The target is FlhD, a flagellar transcriptional regulator from Pseudomonadota; together with FlhC it activates the genes that build the flagellum. The chain considered here may be one domain of the protein.

Target chain, FlhD: MTYDFSQINLQYLIHARDLTRRDPQLAATLTGLADDLAHMLAELTPYQLSQITQIKLPLLIPRQETWWWSRLFAAVREGRAEEIATIMEHATLFTVR

The binder is an antibody Fv, a heavy and a light variable domain, and each chain is numbered sequentially from its first residue.

Starting binder, heavy then light: VH: EVQLQQSGPELVKPGASVKMSCKASGYSFILYLMHWVKQKPGQGLEWIGYILALNDKIKYNEKFKGKATLTSDKSSSTAYMELSSLTSEDSAVYYCARGPTLDYWGQGTLVTVSA VL: DIVMTQSPATLSVTPGDRVSLSCRASQSIFTFLHWYRQKSHESPRLLIKYADVLESGIPSRFSGSGSGSDFTLSINSVEPEDVGVYYCQNFFRLTVTFGSGTKLEIK

Predicted starting complex, target first:
Amino acid sequence: MTYDFSQINLQYLIHARDLTRRDPQLAATLTGLADDLAHMLAELTPYQLSQITQIKLPLLIPRQETWWWSRLFAAVREGRAEEIATIMEHATLFTVR
Amino acid sequence: EVQLQQSGPELVKPGASVKMSCKASGYSFILYLMHWVKQKPGQGLEWIGYILALNDKIKYNEKFKGKATLTSDKSSSTAYMELSSLTSEDSAVYYCARGPTLDYWGQGTLVTVSA
Amino acid sequence: DIVMTQSPATLSVTPGDRVSLSCRASQSIFTFLHWYRQKSHESPRLLIKYADVLESGIPSRFSGSGSGSDFTLSINSVEPEDVGVYYCQNFFRLTVTFGSGTKLEIK
């Protein structure tokens, strides 16, 4: 059994860092990072950030609640295209939670 | 923490226009839909439309196209609705509410159209 | 347009009763159905989202069920504070329609 989430972890942090540099308030909302942590992340060089690839376990967990994922997966399995489309529309609106 | 503060009551004459405001605080205004809802005295709720300040995406209830105009100001976190060509049928309380679920509502703006 | 039909129009109950409010959509809206309560002289308050998900801060005596076109809001033991008008709301495909409401009264 093998797993390696190191590249996913790195790509997320690169995007979060770049977003924080451009728009700190938006970054905080989308990532949930506290202002202090976002500031520290924004100051890292690409080389410093790449050190995180030593961690193979996922550093991220799904943001949405279990009921949301269950409905998405059920709709996809059943091929309910209109339901899937609306789930996607709601997700692009940066959900309420 | 999340608050939607609406502008005060309006008494206006038929044929005039009115513009009301909904000031948001306690959350990232540009990332959430702002809905507008009409309620005539003693009656139910009627959806007018929504605006998303991030990209100025707007959707209207067809019934209110040409009647209502939705705008927003990102710098002040304020949504606006203008109602034109007022008649007595426009006398109502108008709410703003945050989407995609309507989990927070403003206190309402009473509009009275009277000769 | 999707029409939302609520029944009954008025429901008179005694505190402690178990009650059910009905909402029917004119076509399938899957689970994109929300429930609100509006007390006299107040703004509406979200109770149940997405048919059966209880909103944070809402008492557990409230529950929702249904999918497709038939939906139910249940209160398993009505309290005096539950007086008000209950609205269901469709949000399928980002288009909103409200039901006409069910008025809940205490006898």
């Amino acid at each position: 059994m093998t797993y390696d989430f190191s590249q996913i972890n790195l790509q997320y942090l690169i995007h979060a860092r770049d977003l924080t540099r451009r728009d700190p308030q938006l970054a905080a909302t989308l990532t949930g990072l506290a202002d202090d942590l976002a500031h520290m992340l924004a100051e890292l060089t690409p080389y410093q950030l790449s050190q995180i690839t030593q961690i193979k376990l996922p550093l991220l967990i799904p943001r949405q609640e279990t009921w949301w994922w269950s409905r998405l997966f059920a709709a996809v399995r059943e091929g309910r295209a209109e339901e899937i489309a609306t789930i996607m529309e709601h997700a692009t609106l940066f959900t309420v939670r | 923490e999340v608050q939607l503060q609406q502008s005060g009551p309006e008494l206006v004459k038929p044929g005039a226009s009115v513009k009301m405001s909904c000031k948001a605080s306690g959350y990232s205004f540009i990332l959430y839909l702002m809905h507008w809802v009409k309620q005539k005295p003693g009656q139910g709720l009627e959806w007018i439309g929504y605006i998303l300040a991030l990209n100025d995406k707007i959707k209207y209830n067809e019934k209110f196209k040409g009647k209502a105009t939705l705008t927003s100001d990102k710098s002040s976190s304020t949504a606006y609705m203008e109602l034109s060509s007022l008649t007595s049928e426009d006398s109502a309380v108008y709410y703003c509410a945050r989407g995609p679920t309507l989990d927070y509502w403003g206190q309402g703006t009473l509009v009275t159209v009277s000769a | 347009d999707i029409v939302m039909t609520q029944s009954p129009a008025t429901l008179s109950v005694t505190p402690g009763d178990r009650v059910s409010l009905s909402c029917r959509a004119s076509q399938s809206i899957f689970t994109f159905l929300h429930w609100y309560r509006q007390k006299s002289h107040e703004s509406p308050r979200l109770l149940i989202k997405y048919a059966d998900v209880l909103e944070s801060g809402i008492p557990s005596r409230f529950s929702g069920s249904g999918s497709g076109s038939d939906f139910t809001l249940s209160i398993n033991s009505v309290e005096p504070e539950d007086v008000g008008v209950y609205y269901c709301q469709n949000f399928f495909r980002l288009t909103v329609t409200f039901g006409s409401g069910t008025k809940l009264e205490i006898k």

The site combines helical surface with the loop at the chain's end. In the starting model the heavy chain meets target Leu26, Thr29, Leu93 and Val96, largely through nonpolar side chains. The light chain covers a more mixed patch: target Trp67, Thr86, Ile87 and His90 lie among the charged residues Arg71, Arg80, Glu82, Glu83 and Glu89. Every structure and every binding effect described here is a computational prediction, not a measurement. Each mutant is compared with the template, the best design reached so far.

The first mutant combines heavy tyrosine 32 to phenylalanine, in CDR-H1, with light tyrosine 50 to lysine, in CDR-L2. The predicted affinity class for this pair is severely compromised, and the template stays as it is. In the template, heavy Tyr32 only grazes target Phe94, Thr95 and Val96. Light Tyr50 does far more: it packs against target Trp67 and His90, hydrogen-bonds to His90, and offers a backbone hydrogen bond to Arg71. The mutant has no reliable modelled placement, so its new contacts are unknown. A likely reason is that lysine removes an aromatic ring and adds positive charge near target Arg71.

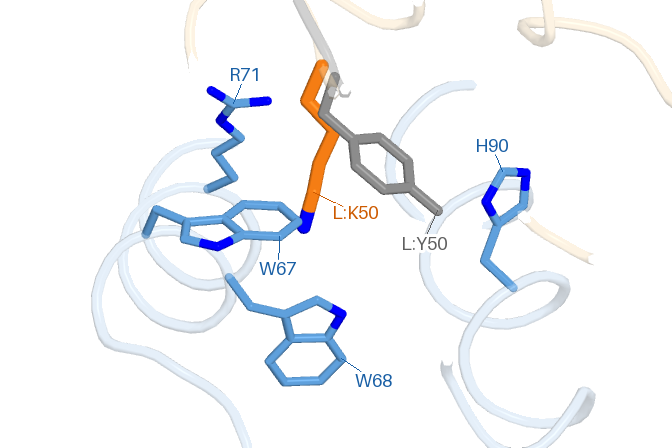
Light tyrosine 50 to lysine with target Trp67, Trp68, Arg71 and His90; the old side chain is gray, the new one orange and the target's residues blue. In every panel, a dashed line is a polar contact in that particular model; some don't hold up in repeat predictions, and the text doesn't count them.

The second mutant carries heavy leucine 31 to aspartate (CDR-H1), heavy threonine 101 to leucine (CDR-H3) and light phenylalanine 32 to tyrosine (CDR-L1). The binder is changed by these three swaps, and what follows for predicted binding is a large impairment; the template is kept. Heavy Leu31 packs against target Leu26 and Thr29, while heavy Thr101 has no lasting contact. Light Phe32 lies against target Glu83, Thr86, Ile87 and His90. Again the model cannot place the mutant dependably. Aspartate probably suits the nonpolar surface of target Leu26 poorly, though the three effects cannot be separated.

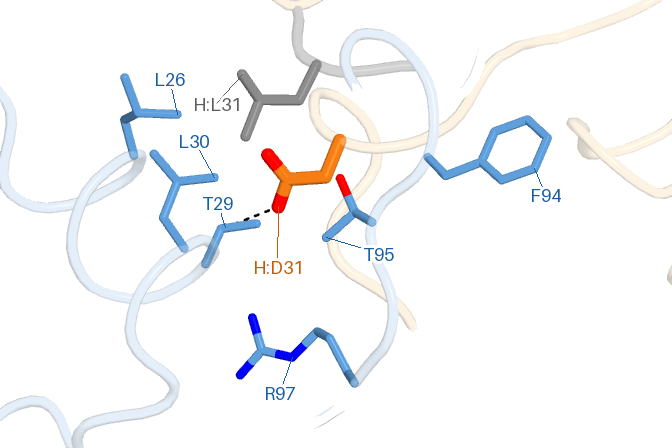
Heavy leucine 31 to aspartate, with target Leu26, Thr29, Leu30, Phe94, Thr95 and Arg97.

Next come light tyrosine 50 to histidine and light phenylalanine 92 to asparagine, the latter in CDR-L3. The pair appears detrimental to predicted binding, and the template is unchanged. Tyr50 has the contacts already described with target Trp67, Arg71 and His90; Phe92 packs against target Glu82 and Thr86. No trustworthy pose shows what replaces them. Both new side chains are smaller and more polar than the old ones, which may cost packing.

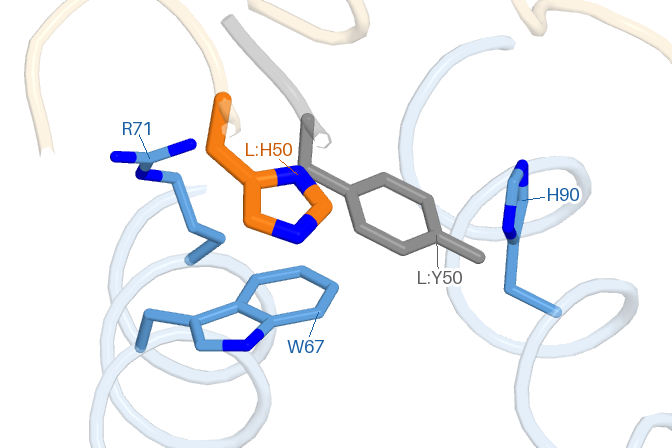
Light tyrosine 50 to histidine, with target Trp67, Arg71 and His90.

Heavy threonine 101 to proline is then paired with light threonine 31 to tryptophan, in CDR-L1. Should both be adopted, the target is predicted to be held more tightly, and this mutant becomes the template. Heavy Pro101 now packs against target Arg97, where threonine had no steady partner. Light Thr31 gives up a hydrogen bond to target Arg71; Trp31 instead packs against Trp67, Arg71, Glu83 and Ile87 and hydrogen-bonds to Glu83. Elsewhere, heavy Leu31 gains backbone hydrogen bonding with target Thr95 but leaves Leu26, and heavy Ser28 loses its hydrogen bond to Thr29. Tryptophan's larger aromatic surface plausibly helps, but the swaps are not tested apart.

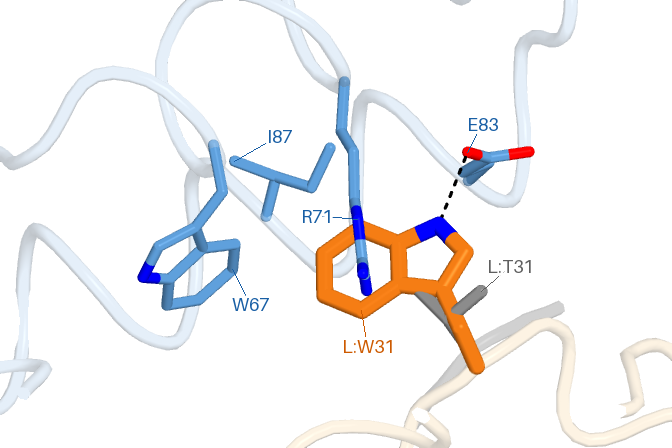
Light threonine 31 to tryptophan, with target Trp67, Arg71, Glu83 and Ile87.

On this template, one mutant takes heavy tyrosine 32 to threonine, light aspartate 52 to asparagine and light valine 53 to threonine, the last two in CDR-L2. The predicted affinity class is compromised, so none of the three is carried forward. Heavy Tyr32 packs against target Thr95 and Arg97, whereas Thr32 merely brushes Phe94. Light Asp52 exchanges its salt bridge with target Arg71 for a hydrogen bond from asparagine. Light Val53 leaves target Trp67, and Thr53 touches Arg71 only lightly. The backbone hydrogen bonding of heavy Leu31 with Thr95 also disappears. Loss of the charge attraction to Arg71 may contribute.

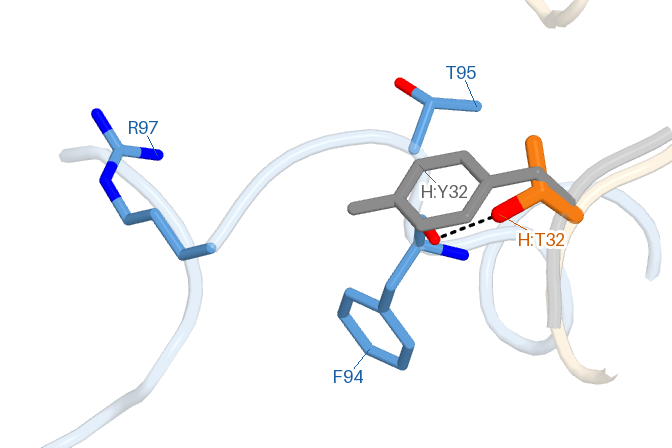
Heavy tyrosine 32 to threonine, with target Phe94, Thr95 and Arg97.

Another mutant joins heavy serine 28 to tyrosine and heavy tyrosine 32 to leucine, both in CDR-H1, with light phenylalanine 91 to alanine in CDR-L3. The binder is changed by all three, and what follows is a predicted enhancement; the mutant becomes the template. Heavy Ser28 packs against target Thr29, while Tyr28 hydrogen-bonds to Asp23 and packs against Gln25 and Leu26. Heavy Leu32 trades target Thr95 and Arg97 for Phe94. Light Phe91 packs against target His90 and Phe94; Ala91 keeps only a backbone hydrogen bond to His90. The pose shifts, bringing heavy Leu33 onto target Leu93 and heavy Pro100 onto His90. The greater reach of Tyr28 may help, but the gain belongs to the group.

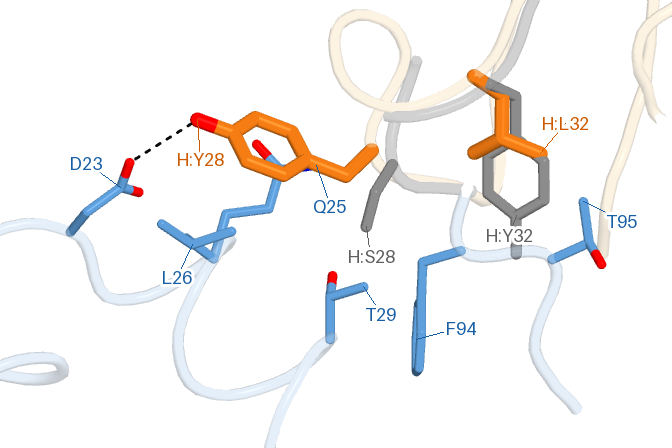
Heavy serine 28 to tyrosine and heavy tyrosine 32 to leucine, with target Asp23, Gln25, Leu26, Thr29, Phe94 and Thr95.

Three neighbours in CDR-L3 change next: light phenylalanine 92 to isoleucine, arginine 93 to valine and leucine 94 to valine. Together they appear detrimental to predicted binding, and the template remains. Phe92 packs against target Glu82 and Thr86; Ile92 has a backbone hydrogen bond to His90 instead. Arg93 forms a salt bridge with target Glu89 and contacts Thr86, but Val93 only skims His90. Val94 keeps Leu94's packing on target Leu93 and loses that on Glu89. The pose moves, and heavy Leu33 and Pro100 lose their hold on Leu93. An uncharged valine cannot replace the salt bridge to Glu89, a probable part of the cost.

The following mutant has heavy tyrosine 28 to serine, heavy leucine 33 to proline and light tryptophan 31 to threonine. Should these be adopted, the target is predicted to be held more weakly, so the template is retained. Heavy Tyr28's contacts with target Asp23, Gln25 and Leu26 give way to a single hydrogen bond from Ser28 to Thr29. Heavy Pro33 still packs against target Leu93, as leucine does. Light Trp31 loses its packing on target Arg71, Glu83 and Ile87 and its hydrogen bond to Glu83, leaving Thr31 with a hydrogen bond to Arg71. Replacing two large aromatic residues with small ones probably reduces coverage.

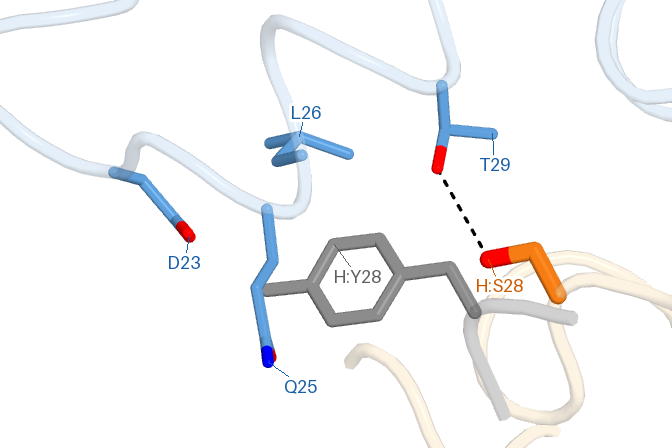
Heavy tyrosine 28 to serine, with target Asp23, Gln25, Leu26 and Thr29.

Position 32 then changes in both chains: heavy leucine 32 to tyrosine and light phenylalanine 32 to tyrosine. The predicted affinity class is severely compromised, and the template holds. Heavy Tyr32 keeps target Phe94 and adds Thr95. Light Phe32 packs against target Glu83, Thr86 and Ile87; Tyr32 packs against Thr86 and His90, and its side chain hydrogen-bonds to the backbone of Ile87. Light Tyr50 no longer packs against His90, and light Arg93 loses its backbone hydrogen bond to Thr86. These contacts do not account for so large a drop.

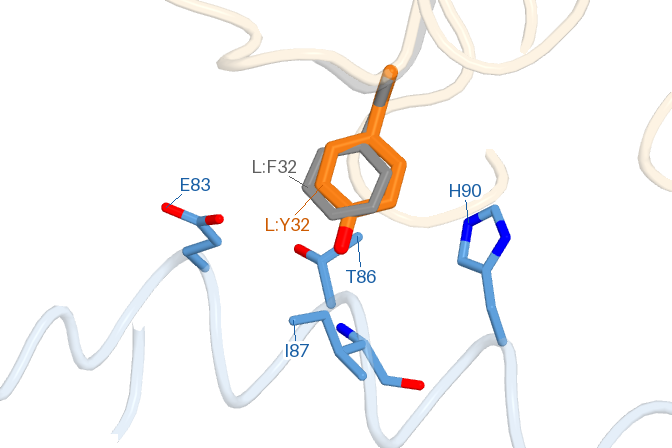
Light phenylalanine 32 to tyrosine, with target Glu83, Thr86, Ile87 and His90.

Heavy leucine 33 to isoleucine is now tried with light phenylalanine 32 to histidine. The binder is changed by both, and what follows for predicted binding is a large impairment, leaving the template in place. Heavy Leu33 packs against target Leu93, and light Phe32 against Glu83, Thr86 and Ile87. The mutant's own contacts cannot be read, for want of a dependable pose. Histidine is more polar than phenylalanine and may suit target Ile87 less well, but the share of each swap is unresolved.

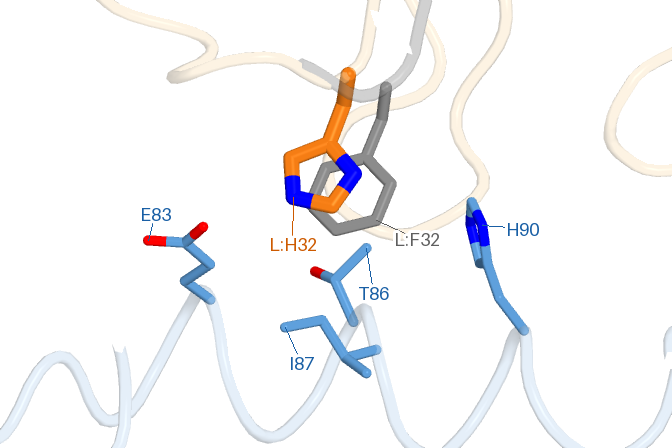
Light phenylalanine 32 to histidine, with target Glu83, Thr86, Ile87 and His90.

A further mutant pairs heavy leucine 52 to valine, in CDR-H2, with light phenylalanine 30 to glutamate, in CDR-L1. The pair appears detrimental to predicted binding, and the template is not replaced. Heavy Leu52 packs against target Leu93, a contact the shorter valine does not maintain. Light Phe30 packs against target Glu83; Glu30 still does, but now sets one negative charge near another. That repulsion is a reasonable partial explanation.

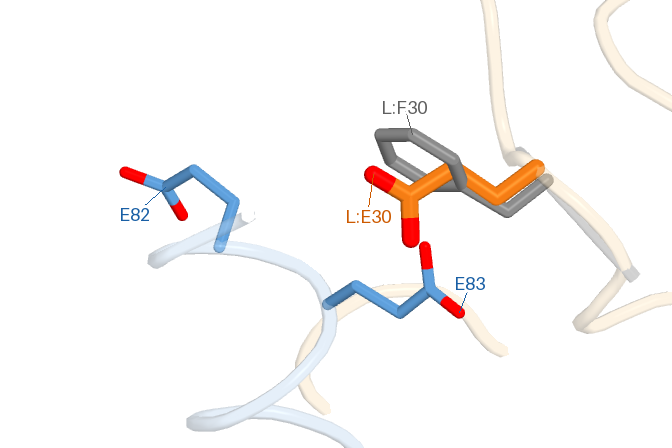
Light phenylalanine 30 to glutamate, with target Glu82 and Glu83.

The next set is heavy tyrosine 28 to alanine, heavy leucine 32 to phenylalanine and light phenylalanine 92 to tyrosine. Should all three be adopted, the target is predicted to be held more weakly; the template carries on. Heavy Ala28 packs only against target Thr29, without tyrosine's contacts to Asp23, Gln25 and Leu26. Heavy Phe32 moves from target Phe94 to Val96. Light Tyr92 keeps Phe92's packing on target Glu82 and Thr86. Alanine's small size is the likeliest weakness, though no single swap is isolated.

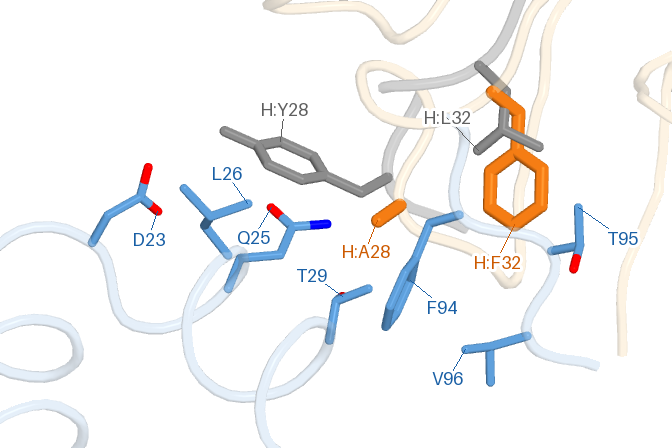
Heavy tyrosine 28 to alanine and heavy leucine 32 to phenylalanine, with target Asp23, Gln25, Leu26, Thr29, Phe94, Thr95 and Val96.

Heavy leucine 31 to phenylalanine and heavy proline 101 to isoleucine follow. The predicted affinity class is compromised, and both swaps are dropped. Leu31 packs against target Leu26 and Thr29, whereas Phe31 keeps only Leu26. Pro101 has no steady contact in the present template, and Ile101 just grazes target Arg97. The bulkier phenylalanine may fit less well beside Thr29.

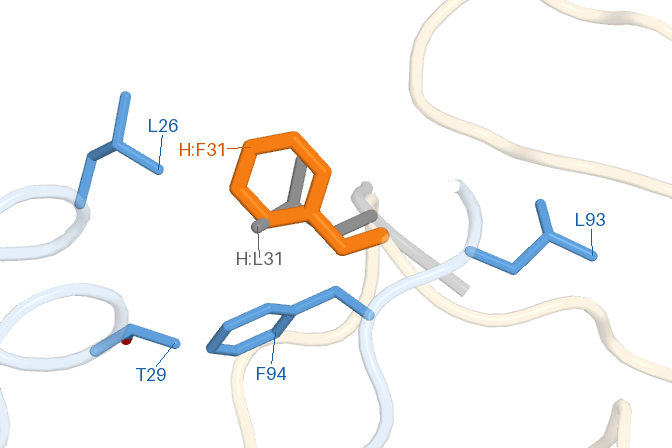
Heavy leucine 31 to phenylalanine, with target Leu26, Thr29, Leu93 and Phe94.

In another mutant, heavy tyrosine 28 and light tryptophan 31 both become phenylalanine. The binder is changed by the two swaps, and what follows is a predicted impairment; the template persists. Heavy Phe28 packs against target Gln25, Leu26 and Thr29 but loses the hydrogen bond to Asp23. Light Phe31 retains the packing on target Arg71, Glu83 and Ile87 but loses the hydrogen bond to Glu83. With packing largely preserved, the missing polar contacts are a plausible cause.

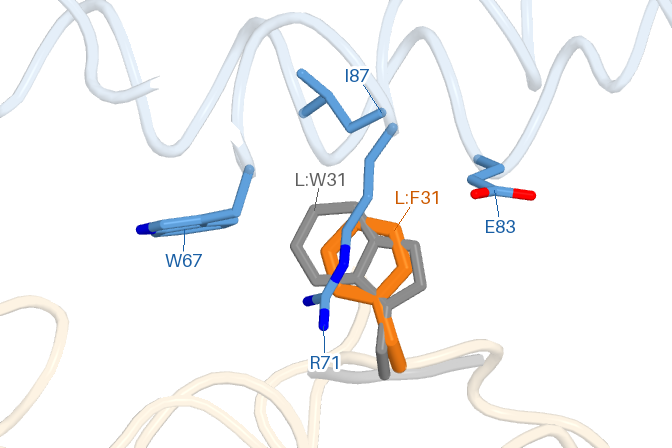
Light tryptophan 31 to phenylalanine, with target Trp67, Arg71, Glu83 and Ile87.

Heavy tyrosine 28 to serine and light tryptophan 31 to threonine return, this time with heavy leucine 32 to phenylalanine. The trio appears detrimental to predicted binding, and the template is untouched. Ser28 contacts only target Thr29, by packing and a hydrogen bond. Phe32 sits against target Thr95 rather than Phe94. Thr31 packs against and hydrogen-bonds to target Arg71, without tryptophan's contacts to Glu83 and Ile87. The smaller side chains at 28 and 31 again probably cover too little.

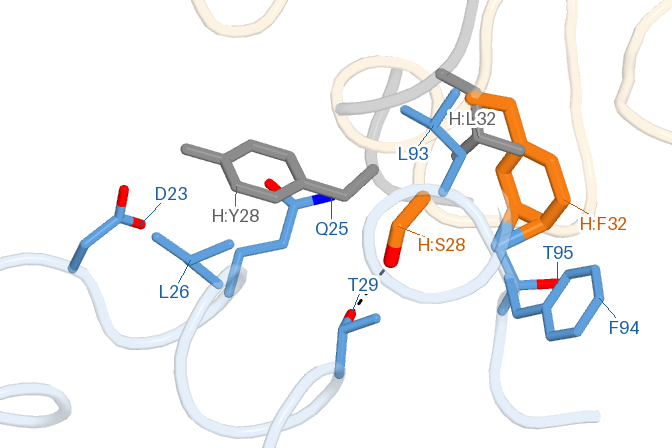
Heavy tyrosine 28 to serine and heavy leucine 32 to phenylalanine, with target Asp23, Gln25, Leu26, Thr29, Leu93, Phe94 and Thr95.

A light-chain mutant combines phenylalanine 32 to arginine, valine 53 to leucine and leucine 94 to lysine. Should these be adopted, the target is predicted to be held far more weakly, and the template stays. Phe32 packs against target Glu83, Thr86 and Ile87, Val53 against Trp67, and Leu94 against Glu89 and Leu93. No pose is firm enough to describe their successors. Arginine and lysine might be expected to attract the nearby glutamates, yet placing charge where nonpolar side chains pack is probably costly.

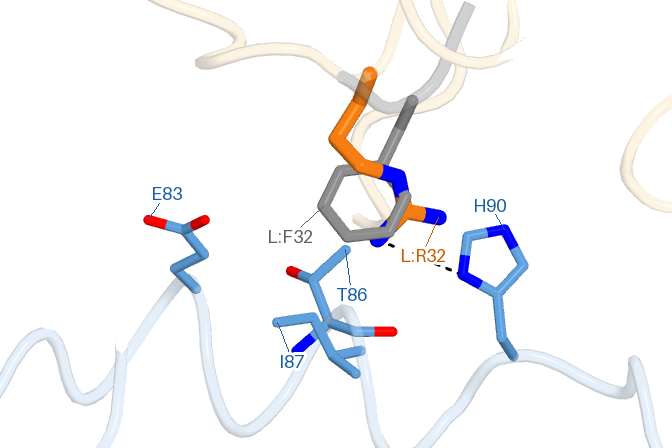
Light phenylalanine 32 to arginine, with target Glu83, Thr86, Ile87 and His90.

Heavy leucine 33 to alanine is combined with light valine 96 to phenylalanine, in CDR-L3. The predicted affinity class is improved, and the mutant becomes the template. Heavy Ala33 still packs against target Leu93 and adds a backbone-to-backbone hydrogen bond with it. Light Val96 has no steady contact, while Phe96 packs against target His90 and Leu93. Heavy Tyr50 also reaches Leu93, and heavy Asp103 packs against Phe94, although light Phe92 loses Thr86. Phe96 plausibly adds nonpolar contact, but the two swaps share the credit.

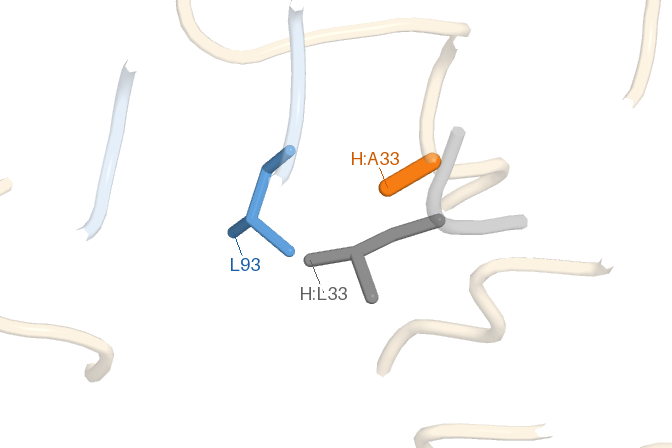
Heavy leucine 33 to alanine, with target Leu93.

Heavy tyrosine 50 to arginine, in CDR-H2, is joined by light phenylalanine 92 to valine. The binder is changed by both, and what follows for predicted binding is impairment; the template is kept. Heavy Tyr50 packs against target Leu93, while Arg50 barely meets Leu93 and Phe94. Light Phe92 packs against target Glu82; Val92 has only faint contact with Thr86 and His90. Heavy Ala33 loses both its contacts with Leu93, and heavy Leu32 leaves Phe94. A charged arginine is probably a poor partner for nonpolar Leu93.

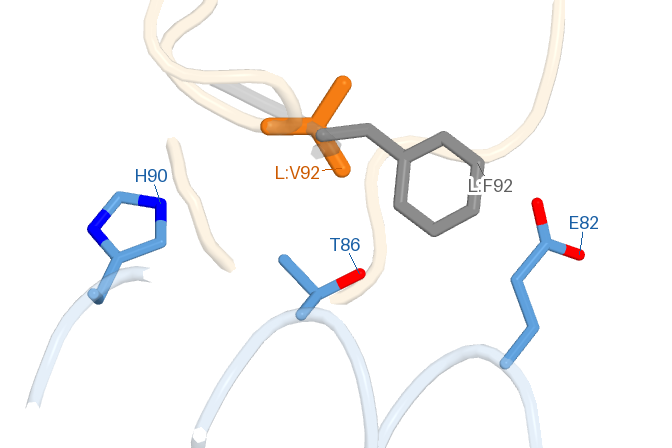
Light phenylalanine 92 to valine, with target Glu82, Thr86 and His90.

The best design overall is therefore the template that carries heavy Tyr28, Leu32, Ala33 and Pro101 with light Trp31, Ala91 and Phe96. It is predicted to bind far better than the starting binder, and its interface is modelled with moderate confidence.

Final binder, heavy then light: VH: EVQLQQSGPELVKPGASVKMSCKASGYYFILLAMHWVKQKPGQGLEWIGYILALNDKIKYNEKFKGKATLTSDKSSSTAYMELSSLTSEDSAVYYCARGPPLDYWGQGTLVTVSA VL: DIVMTQSPATLSVTPGDRVSLSCRASQSIFWFLHWYRQKSHESPRLLIKYADVLESGIPSRFSGSGSGSDFTLSINSVEPEDVGVYYCQNAFRLTFTFGSGTKLEIK

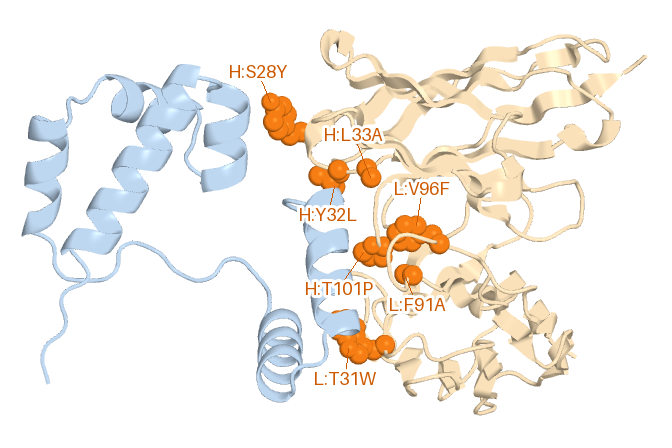
The whole final complex, with the target pale blue, the binder pale orange and the side chains that differ from the starting binder shown as orange spheres.

For this target, the predictions favor a heavy chain that lays nonpolar and aromatic side chains along target Leu26, Leu93 and Phe94. Tyrosine is favored at heavy 28, where serine, alanine and phenylalanine all occur in weaker mutants. Its hydrogen bond to Asp23 is absent from the final model, so that contact's value is uncertain. Leucine is favored at heavy 31 over aspartate or phenylalanine, and at heavy 32 over the alternatives tried. Small alanine at heavy 33 accompanies a gain, while tyrosine at 50 and leucine at 52 keep packing on Leu93.

The light chain needs aromatic side chains among charged neighbours. Phenylalanine at 32 is the most consistent preference: tyrosine, histidine and arginine all appear in mutants predicted to be far weaker. Tyrosine at 50 serves target Trp67, Arg71 and His90, and tryptophan at 31 combines packing with a hydrogen bond to Glu83. Phenylalanine is favored at 92 and 96, though tyrosine at 92 keeps the same contacts and is never judged alone. Charge is best matched: Asp52 faces target Arg71, and Arg93 faces Glu89. Leucine at 94 and valine at 53 suit their nonpolar partners.

The predictions advise against charge in the nonpolar contacts, negative charge beside target Glu83, and small replacements for the large aromatic residues. Because every mutant combines swaps, these remain preferences for whole combinations, and single swaps would be needed to weigh each position.